Biochemist: A phenylalanine near the end of the target chain sits among the antibody's loops. The target is a bAvd-like domain-containing protein from the bacterial candidate phyla, possibly just one domain of it, and the binder is an Fv.

Target sequence: MNNLDIPILQKTYELCKLFHQYSEKFPKKDRFTIGQRCENHILILLESVIYASKSAKDNKARLLFEISVKLDTLKILIRLLKEVKTIDLKQYAHLEECVFEIGKMLGGWIKFVH

Starting binder: VH: EVQLVQSGAEVKKPGSSVKVSCKASGGSLLDFILSWVRQAPGQGLEWMGGIIPAFDDSNYAQKFQGRVTITADESTSTAYMELSSLRSEDTAVYYCARAEADDPAFLDSWGQGTLVTVSS VL: NFMLTQPHSVSESPGKTVTISCTRSSGSIGDYEVYWYQQRPGSAPTTVIYRNTNRFSGVPDRFSGSIDSSSNSASLTISGLKTEDEADYYCQSDGDSETLIVFGGGTKLTVL

The predicted pose of the binder on its target:
Amino acid sequence: MNNLDIPILQKTYELCKLFHQYSEKFPKKDRFTIGQRCENHILILLESVIYASKSAKDNKARLLFEISVKLDTLKILIRLLKEVKTIDLKQYAHLEECVFEIGKMLGGWIKFVH
Amino acid sequence: EVQLVQSGAEVKKPGSSVKVSCKASGGSLLDFILSWVRQAPGQGLEWMGGIIPAFDDSNYAQKFQGRVTITADESTSTAYMELSSLRSEDTAVYYCARAEADDPAFLDSWGQGTLVTVSS
Amino acid sequence: NFMLTQPHSVSESPGKTVTISCTRSSGSIGDYEVYWYQQRPGSAPTTVIYRNTNRFSGVPDRFSGSIDSSSNSASLTISGLKTEDEADYYCQSDGDSETLIVFGGGTKLTVL
Repeated sequence: MNNLDIPILQKTYELCKLFHQYSEKFPKKDRFTIGQRCENHILILLESVIYASKSAKDNKARLLFEISVKLDTLKILIRLLKEVKTIDLKQYAHLEECVFEIGKMLGGWIKFVH
Repeated sequence: EVQLVQSGAEVKKPGSSVKVSCKASGGSLLDFILSWVRQAPGQGLEWMGGIIPAFDDSNYAQKFQGRVTITADESTSTAYMELSSLRSEDTAVYYCARAEADDPAFLDSWGQGTLVTVSS
Repeated sequence: NFMLTQPHSVSESPGKTVTISCTRSSGSIGDYEVYWYQQRPGSAPTTVIYRNTNRFSGVPDRFSGSIDSSSNSASLTISGLKTEDEADYYCQSDGDSETLIVFGGGTKLTVL
């Protein structure tokens, strides 16, 4: 059973990969500060999605809400990277599109669980 | 364009079980949320439950809790609805319907329906 | 739990306009989404309106959906009625903690 076959997990993994690729070209001052913090947050998001996917039904609603908060925080961090010019407008749009797609799937999952 | 094709009509005796299949062609069940809706002769639509196949995560209407089991087999792109302890009032057309991942209540595509007749 | 109440039947002449109501028994209808389905005899339902007001792909402009918070109801309006519009129409709304999906009782539209 391959966890990467799960659509929300696949999209979150793609986000991790995309951000890592962008971070390779960050200025050194940003890469190991705000860049690293944002990348760590995305990895925590990925871990949280895996954890929720394996959790008992009784816990899922709470865990999914916690993921939604992490996703909202990530939106703020990505906006910060654009505002301090660590990423350009094209990179910002691509990251934001990924986050938007994850948010749609998460919203549906939250609604489905109760 | 995804199509939902259901198994054929069935005739069942009271007290038995029925298992209706719903195959998604032109796509993967992992991309969908699937619901089961039934319609007794001359009656309205009634939601029975649904599944997110990607997580094997099911939600059943209270009326059917304990009698209905909804499952999915990702390898064959087929979902199943099993209704046990059949009664004559379970005679109905059973539909599977697809919802987009972001809106489980939005039933945007429907199978052709499967008539299940419960008779002695 | 809640109910969605529709008139059992409505009828109107070709070229005229009909409105089918859908009243929610509890909770504010504006806090939820409303969907409309058409079902012709012997056929599976098809989607007409989603998320209160949006026409599904391929649905003619003469079909429209609306919400009225004061009467706690949704409406499906069909203008320029055609004989092909003769069908059963169901409203549906997303549920609360007990049921994900709730259907109205259905309305039989006759075009005379």

What surrounds that phenylalanine?

Structural biologist: That is F112. I leave target residues unprefixed and mark the binder's heavy and light chains H: and L:, numbering each sequentially. The structures and outcomes here all come from computation, and none from measurement. At the start, F112 meets H:I33, H:I52, H:D57, H:N59, H:P104 and L:L100. Nearby, H:D57 forms a salt bridge with K60, while H:D103 and L:D94 pair with K111. Each candidate is compared with the parent, meaning the best design so far.

Biochemist: How does H:L30Y/H:I52V fare?

Structural biologist: H:L30, in CDR-H1, rests against D5, and H:I52, in CDR-H2, against W109 and F112. Predicted binding is weaker, so the start remains the parent. The model cannot place this candidate reliably, which leaves its contacts unknown. Valine may cover the aromatic pair less well, or tyrosine may be too bulky, but the two effects cannot be separated.

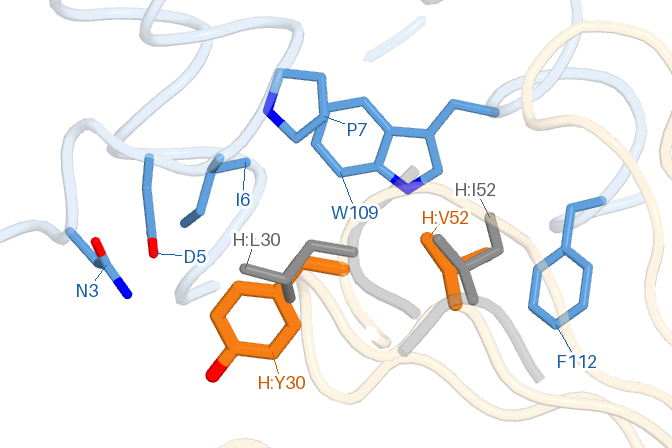
H:L30Y/H:I52V with target D5, W109 and F112, showing old side chains in gray, new ones in orange and target residues in blue. These views use one predicted model apiece and draw its polar contacts as dashes; the text counts only contacts that most of the models share.

Biochemist: What about H:S58T?

Structural biologist: H:S58, in CDR-H2, makes a backbone hydrogen bond to K57. Predicted binding is much stronger with threonine, and this candidate becomes the parent. Yet H:T58 only grazes K57 and F112, so the contacts don't explain the gain. Its branched side chain might steady the backbone between H:D57 and H:N59, both of which engage the target.

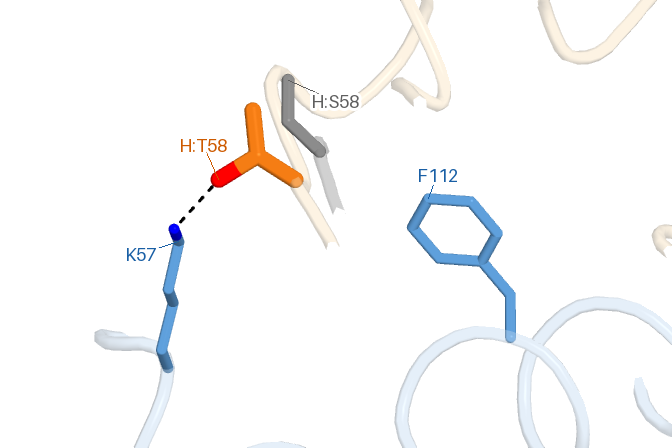
H:S58T beside target K57 and F112.

Biochemist: With that threonine in place, what does H:G50S do?

Structural biologist: H:G50, also in CDR-H2, is only just within reach of F112. The mutation is predicted to impair binding and is dropped. Serine does press against F112, but it may crowd the ring or bury a hydroxyl without a partner. An added contact is not necessarily a favorable one.

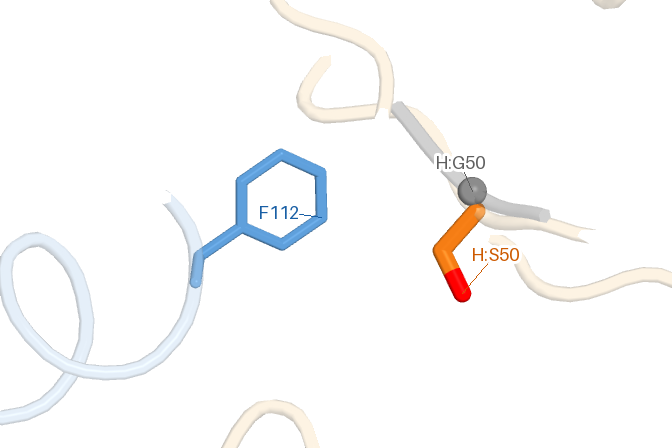
H:G50S with target F112.

Biochemist: And H:D102L, in CDR-H3?

Structural biologist: H:D102 lies against K104. With leucine, predicted binding is much weaker, so the aspartate stays. H:L102 still meets K104 and also reaches M105. Removing a negative charge beside a lysine could be costly, and leucine's branched shape may offer little in return, though the contacts alone don't account for so large a drop.

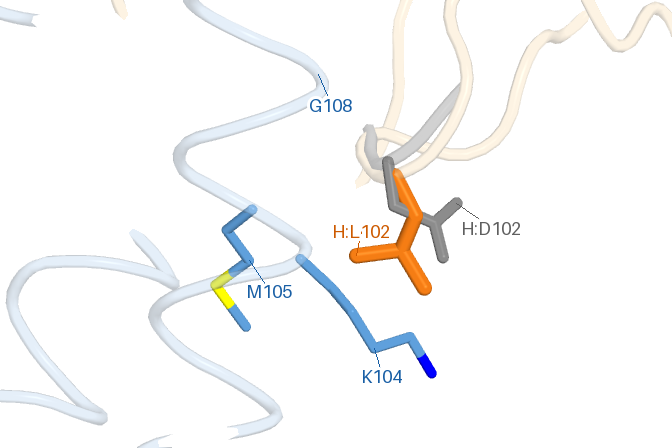
H:D102L near target K104, M105 and G108.

Biochemist: What happens with H:A101L/H:A105V?

Structural biologist: Both CDR-H3 alanines make only glancing contact, H:A101 with M105, G108 and W109, and H:A105 with K111. The pair is predicted to improve binding, and both mutations join the parent. H:L101 settles against M105 and W109, while H:V105 still just brushes K111. Packing is lost between H:P104 and F112 and between L:D94 and K111. Leucine filling a hydrophobic space on the helix is a plausible reason for the gain, but neither mutation appears alone, so the credit belongs to the pair.

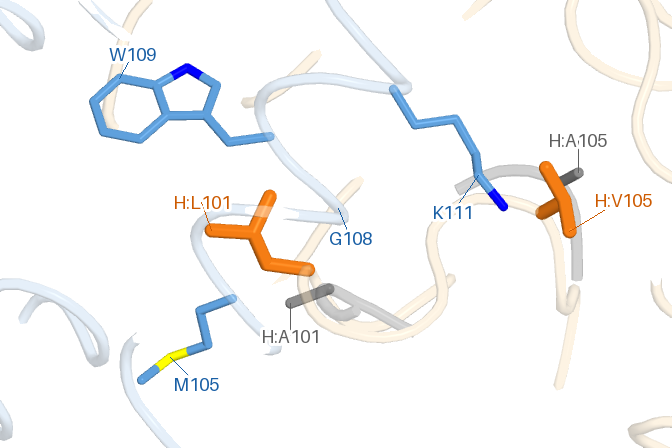
H:A101L/H:A105V with target M105, G108, W109 and K111.

Biochemist: How about H:E100P, in the same loop?

Structural biologist: H:E100 has no persistent contact with the target. Predicted binding is stronger, and the proline is carried forward. It makes no lasting contact either, but other residues adjust. H:L101 trades W109 for P7, and H:D57 stops packing against K60 and F112 while keeping its salt bridge. The starting contacts of H:L30 with D5 and H:I52 with W109 reappear. Proline restricts the backbone, so it may hold CDR-H3 in a shape that suits the site.

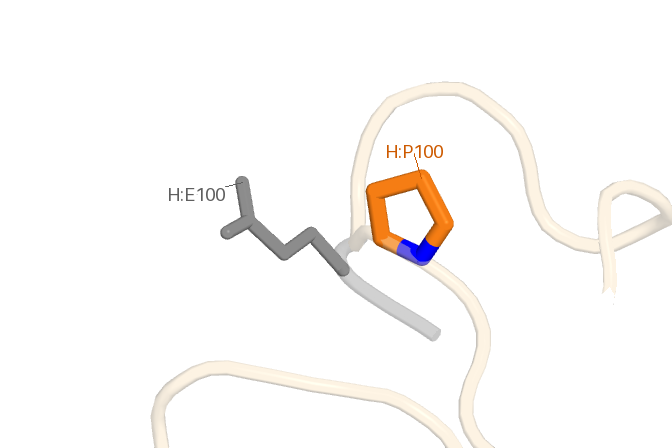
H:E100P, with no target residue close enough to draw.

Biochemist: What does H:D57V do to this parent?

Structural biologist: H:D57, in CDR-H2, now has its salt bridge to K60, a hydrogen bond to W109 and contact with V113. Valine is predicted to impair binding and is not kept. It lies against K60, F112 and V113. Meanwhile H:F55 leaves I6 for A52 and K60, gaining a backbone hydrogen bond to that lysine. The added packing probably fails to repay the loss of aspartate's polar bonds.

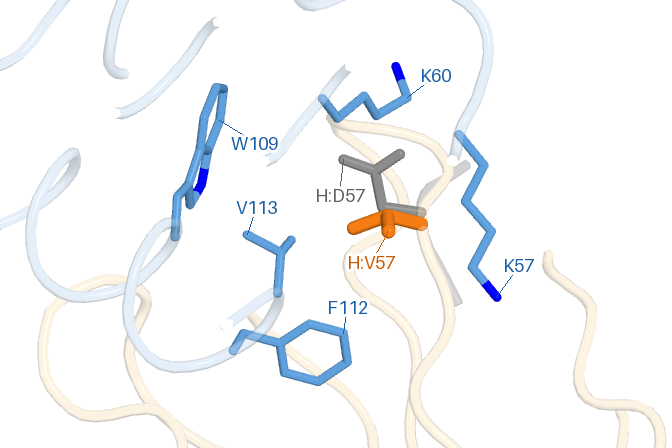
H:D57V among target K60, W109, F112 and V113.

Biochemist: And the combination H:L30F/H:F55I?

Structural biologist: H:L30 touches D5, while H:F55, in CDR-H2, sits in a mostly hydrophobic patch formed by I6, I8, S53 and W109. This candidate has weaker predicted binding, and the parent stands. H:F30 reaches M1 as well as D5, and H:D57 regains packing against K60. H:I55 keeps I6 and W109 but loses I8 and S53. A poorer fit in that patch could contribute, but so could the larger residue in CDR-H1.

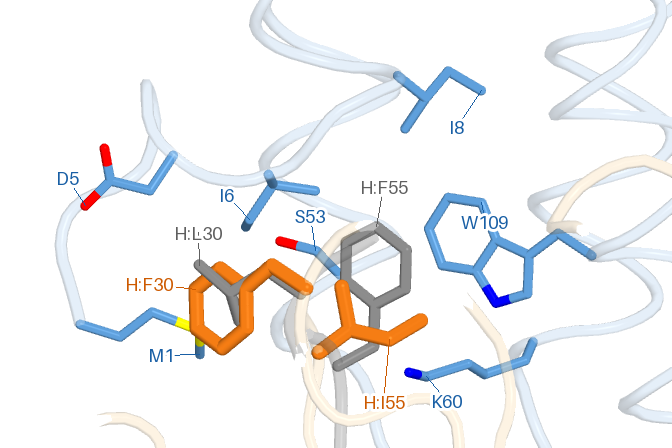
H:L30F/H:F55I with target M1, D5, I6, I8, S53 and W109.

Biochemist: What comes of H:D57Y?

Structural biologist: It replaces the aspartate that bonds to K60 and W109 and touches V113. Predicted binding is about the same, so the parent is retained. Tyrosine spreads across K57, K60, F112 and V113. H:F55 shifts as it does with H:D57V, and L:L100 loses contact with K111. The broad ring may cover enough surface to offset the missing polar bonds, where valine cannot.

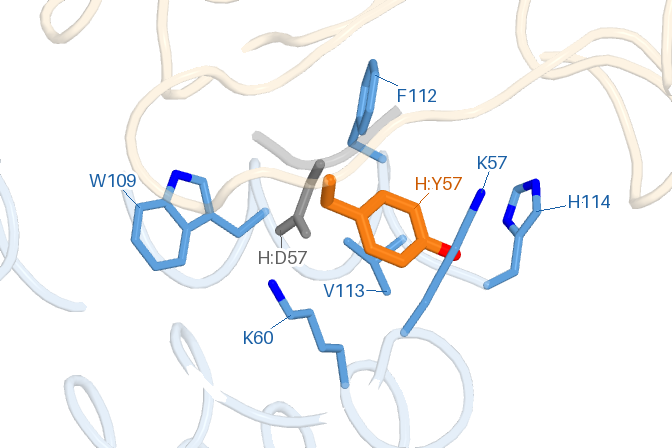
H:D57Y with target K57, K60, W109, F112 and V113.

Biochemist: And H:D57A?

Structural biologist: The same links to K60, W109 and V113 are at stake. Predicted binding is weaker, and the mutation is set aside. Alanine only skims K60, F112 and V113, so it seems to give up the polar bonds with little packing in exchange. H:F55 again moves from I6 toward A52 and K60, but that also happens with tyrosine, so the shift alone doesn't explain the outcome.

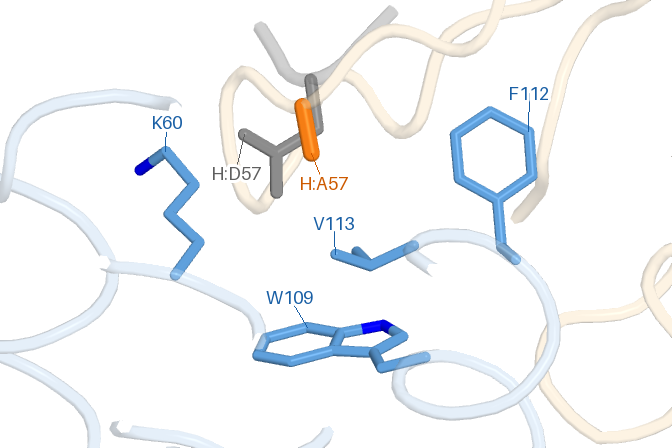
H:D57A near target K60, W109, F112 and V113.

Biochemist: How does H:D102F compare with the parent?

Structural biologist: This is the CDR-H3 aspartate that leans on K104. Predicted binding is essentially unchanged, and the parent keeps H:D102. Phenylalanine also lies against K104, so a negative charge is evidently not required here. A flat ring along the lysine side chain might compensate in a way that leucine does not.

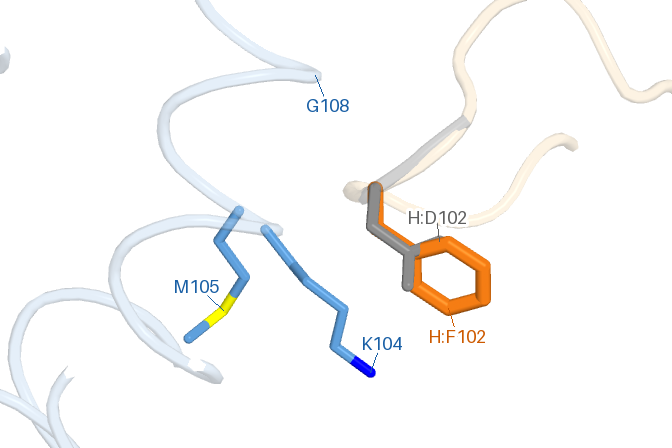
H:D102F beside target K104, M105 and G108.

Biochemist: What about H:D31N/H:F55T?

Structural biologist: H:D31, in CDR-H1, brushes P7, and H:F55 contacts I6, I8, S53 and W109. Predicted binding stays about level, and neither mutation is adopted. H:N31 remains at the fringe of P7, and H:T55 retains only W109. Elsewhere, H:D57 gains packing against K60 and F112, and H:D102 forms a salt bridge with K104. Those gains, or the asparagine itself, may balance the loss of the ring.

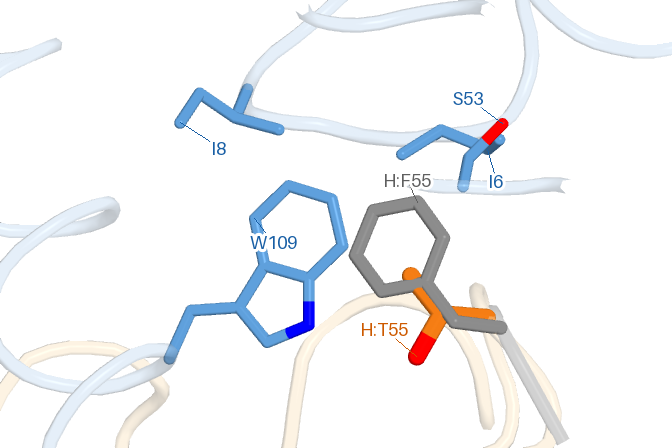
H:F55T with target I6, I8, S53 and W109.

Biochemist: And H:F55W on its own?

Structural biologist: The parent's phenylalanine occupies that same patch of I6, I8, S53 and W109. Tryptophan is predicted to impair binding, so H:F55 stays. The larger ring holds on to I6, I8 and W109 but loses S53, which suggests that it cannot seat itself in quite the same way.

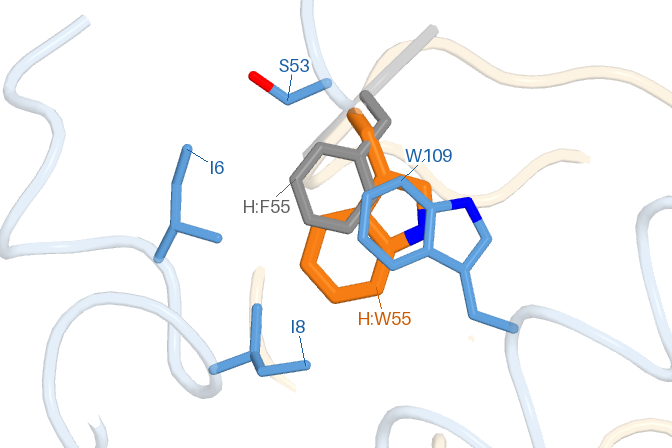
H:F55W among target I6, I8, S53 and W109.

Biochemist: What is the prediction for H:D57Q?

Structural biologist: Again the aspartate starts out bonded to K60 and W109 and touching V113. Predicted binding is weaker with glutamine, leaving the parent unchanged. H:Q57 rests against K60, F112 and V113 without either polar bond, although H:D102 gains a salt bridge to K104. A longer, neutral amide apparently replaces neither aspartate's charge and geometry nor tyrosine's surface.

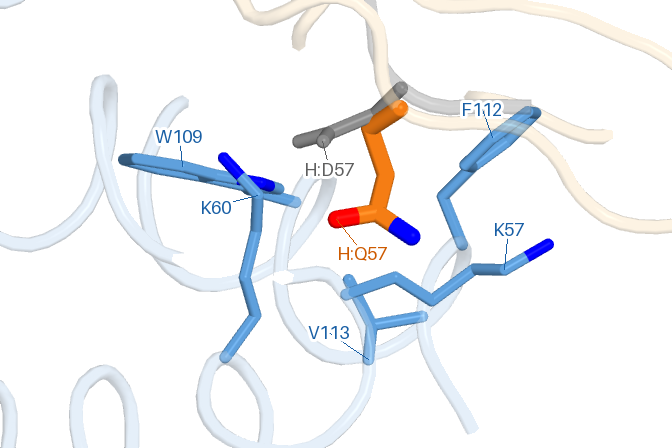
H:D57Q with target K57, K60, W109, F112 and V113.

Biochemist: Which candidate ranks best overall?

Structural biologist: The one carrying H:S58T/H:E100P/H:A101L/H:A105V. Its predicted binding is much stronger than that of the start, and its interface is modelled with confidence.

Its sequence: VH: EVQLVQSGAEVKKPGSSVKVSCKASGGSLLDFILSWVRQAPGQGLEWMGGIIPAFDDTNYAQKFQGRVTITADESTSTAYMELSSLRSEDTAVYYCARAPLDDPVFLDSWGQGTLVTVSS VL: NFMLTQPHSVSESPGKTVTISCTRSSGSIGDYEVYWYQQRPGSAPTTVIYRNTNRFSGVPDRFSGSIDSSSNSASLTISGLKTEDEADYYCQSDGDSETLIVFGGGTKLTVL

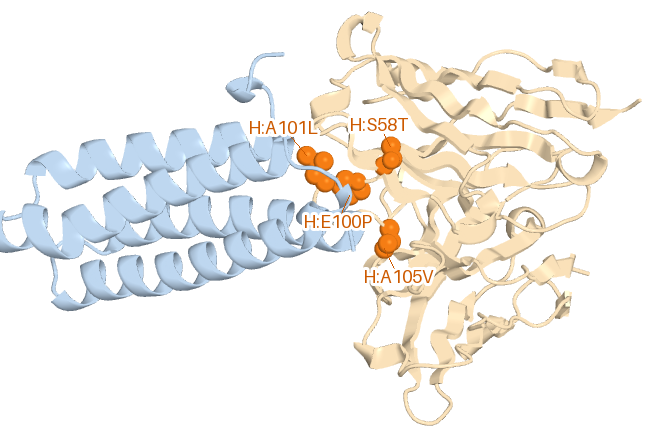
The whole final complex, with the target pale blue, the binder pale orange and the side chains that differ from the start as orange spheres.

Biochemist: So what does this target want from a binder?

Structural biologist: The predictions favor hydrophobic cover for F112 and W109, with acidic partners for the nearby lysines. H:I33, H:I52, H:P104 and L:L100 surround F112, and H:N59 hydrogen-bonds to its backbone. H:I52 and H:F55 cover W109, while H:D57 pairs with K60 and L:D94 with K111. In CDR-H3, H:L101, which reaches P7 and M105, is favored together with H:V105. So are H:T58 and H:P100, which make little or no contact and may work by shaping their loops.

At H:57 the predictions prefer aspartate or tyrosine to valine, alanine or glutamine, and at H:102, aspartate or phenylalanine to leucine. Phenylalanine suits H:55 better than tryptophan, though threonine is tolerated alongside H:D31N. They argue against both combinations that put an aromatic residue at H:30, without isolating the cause, and they favor glycine over serine at H:50, probably to leave room for F112.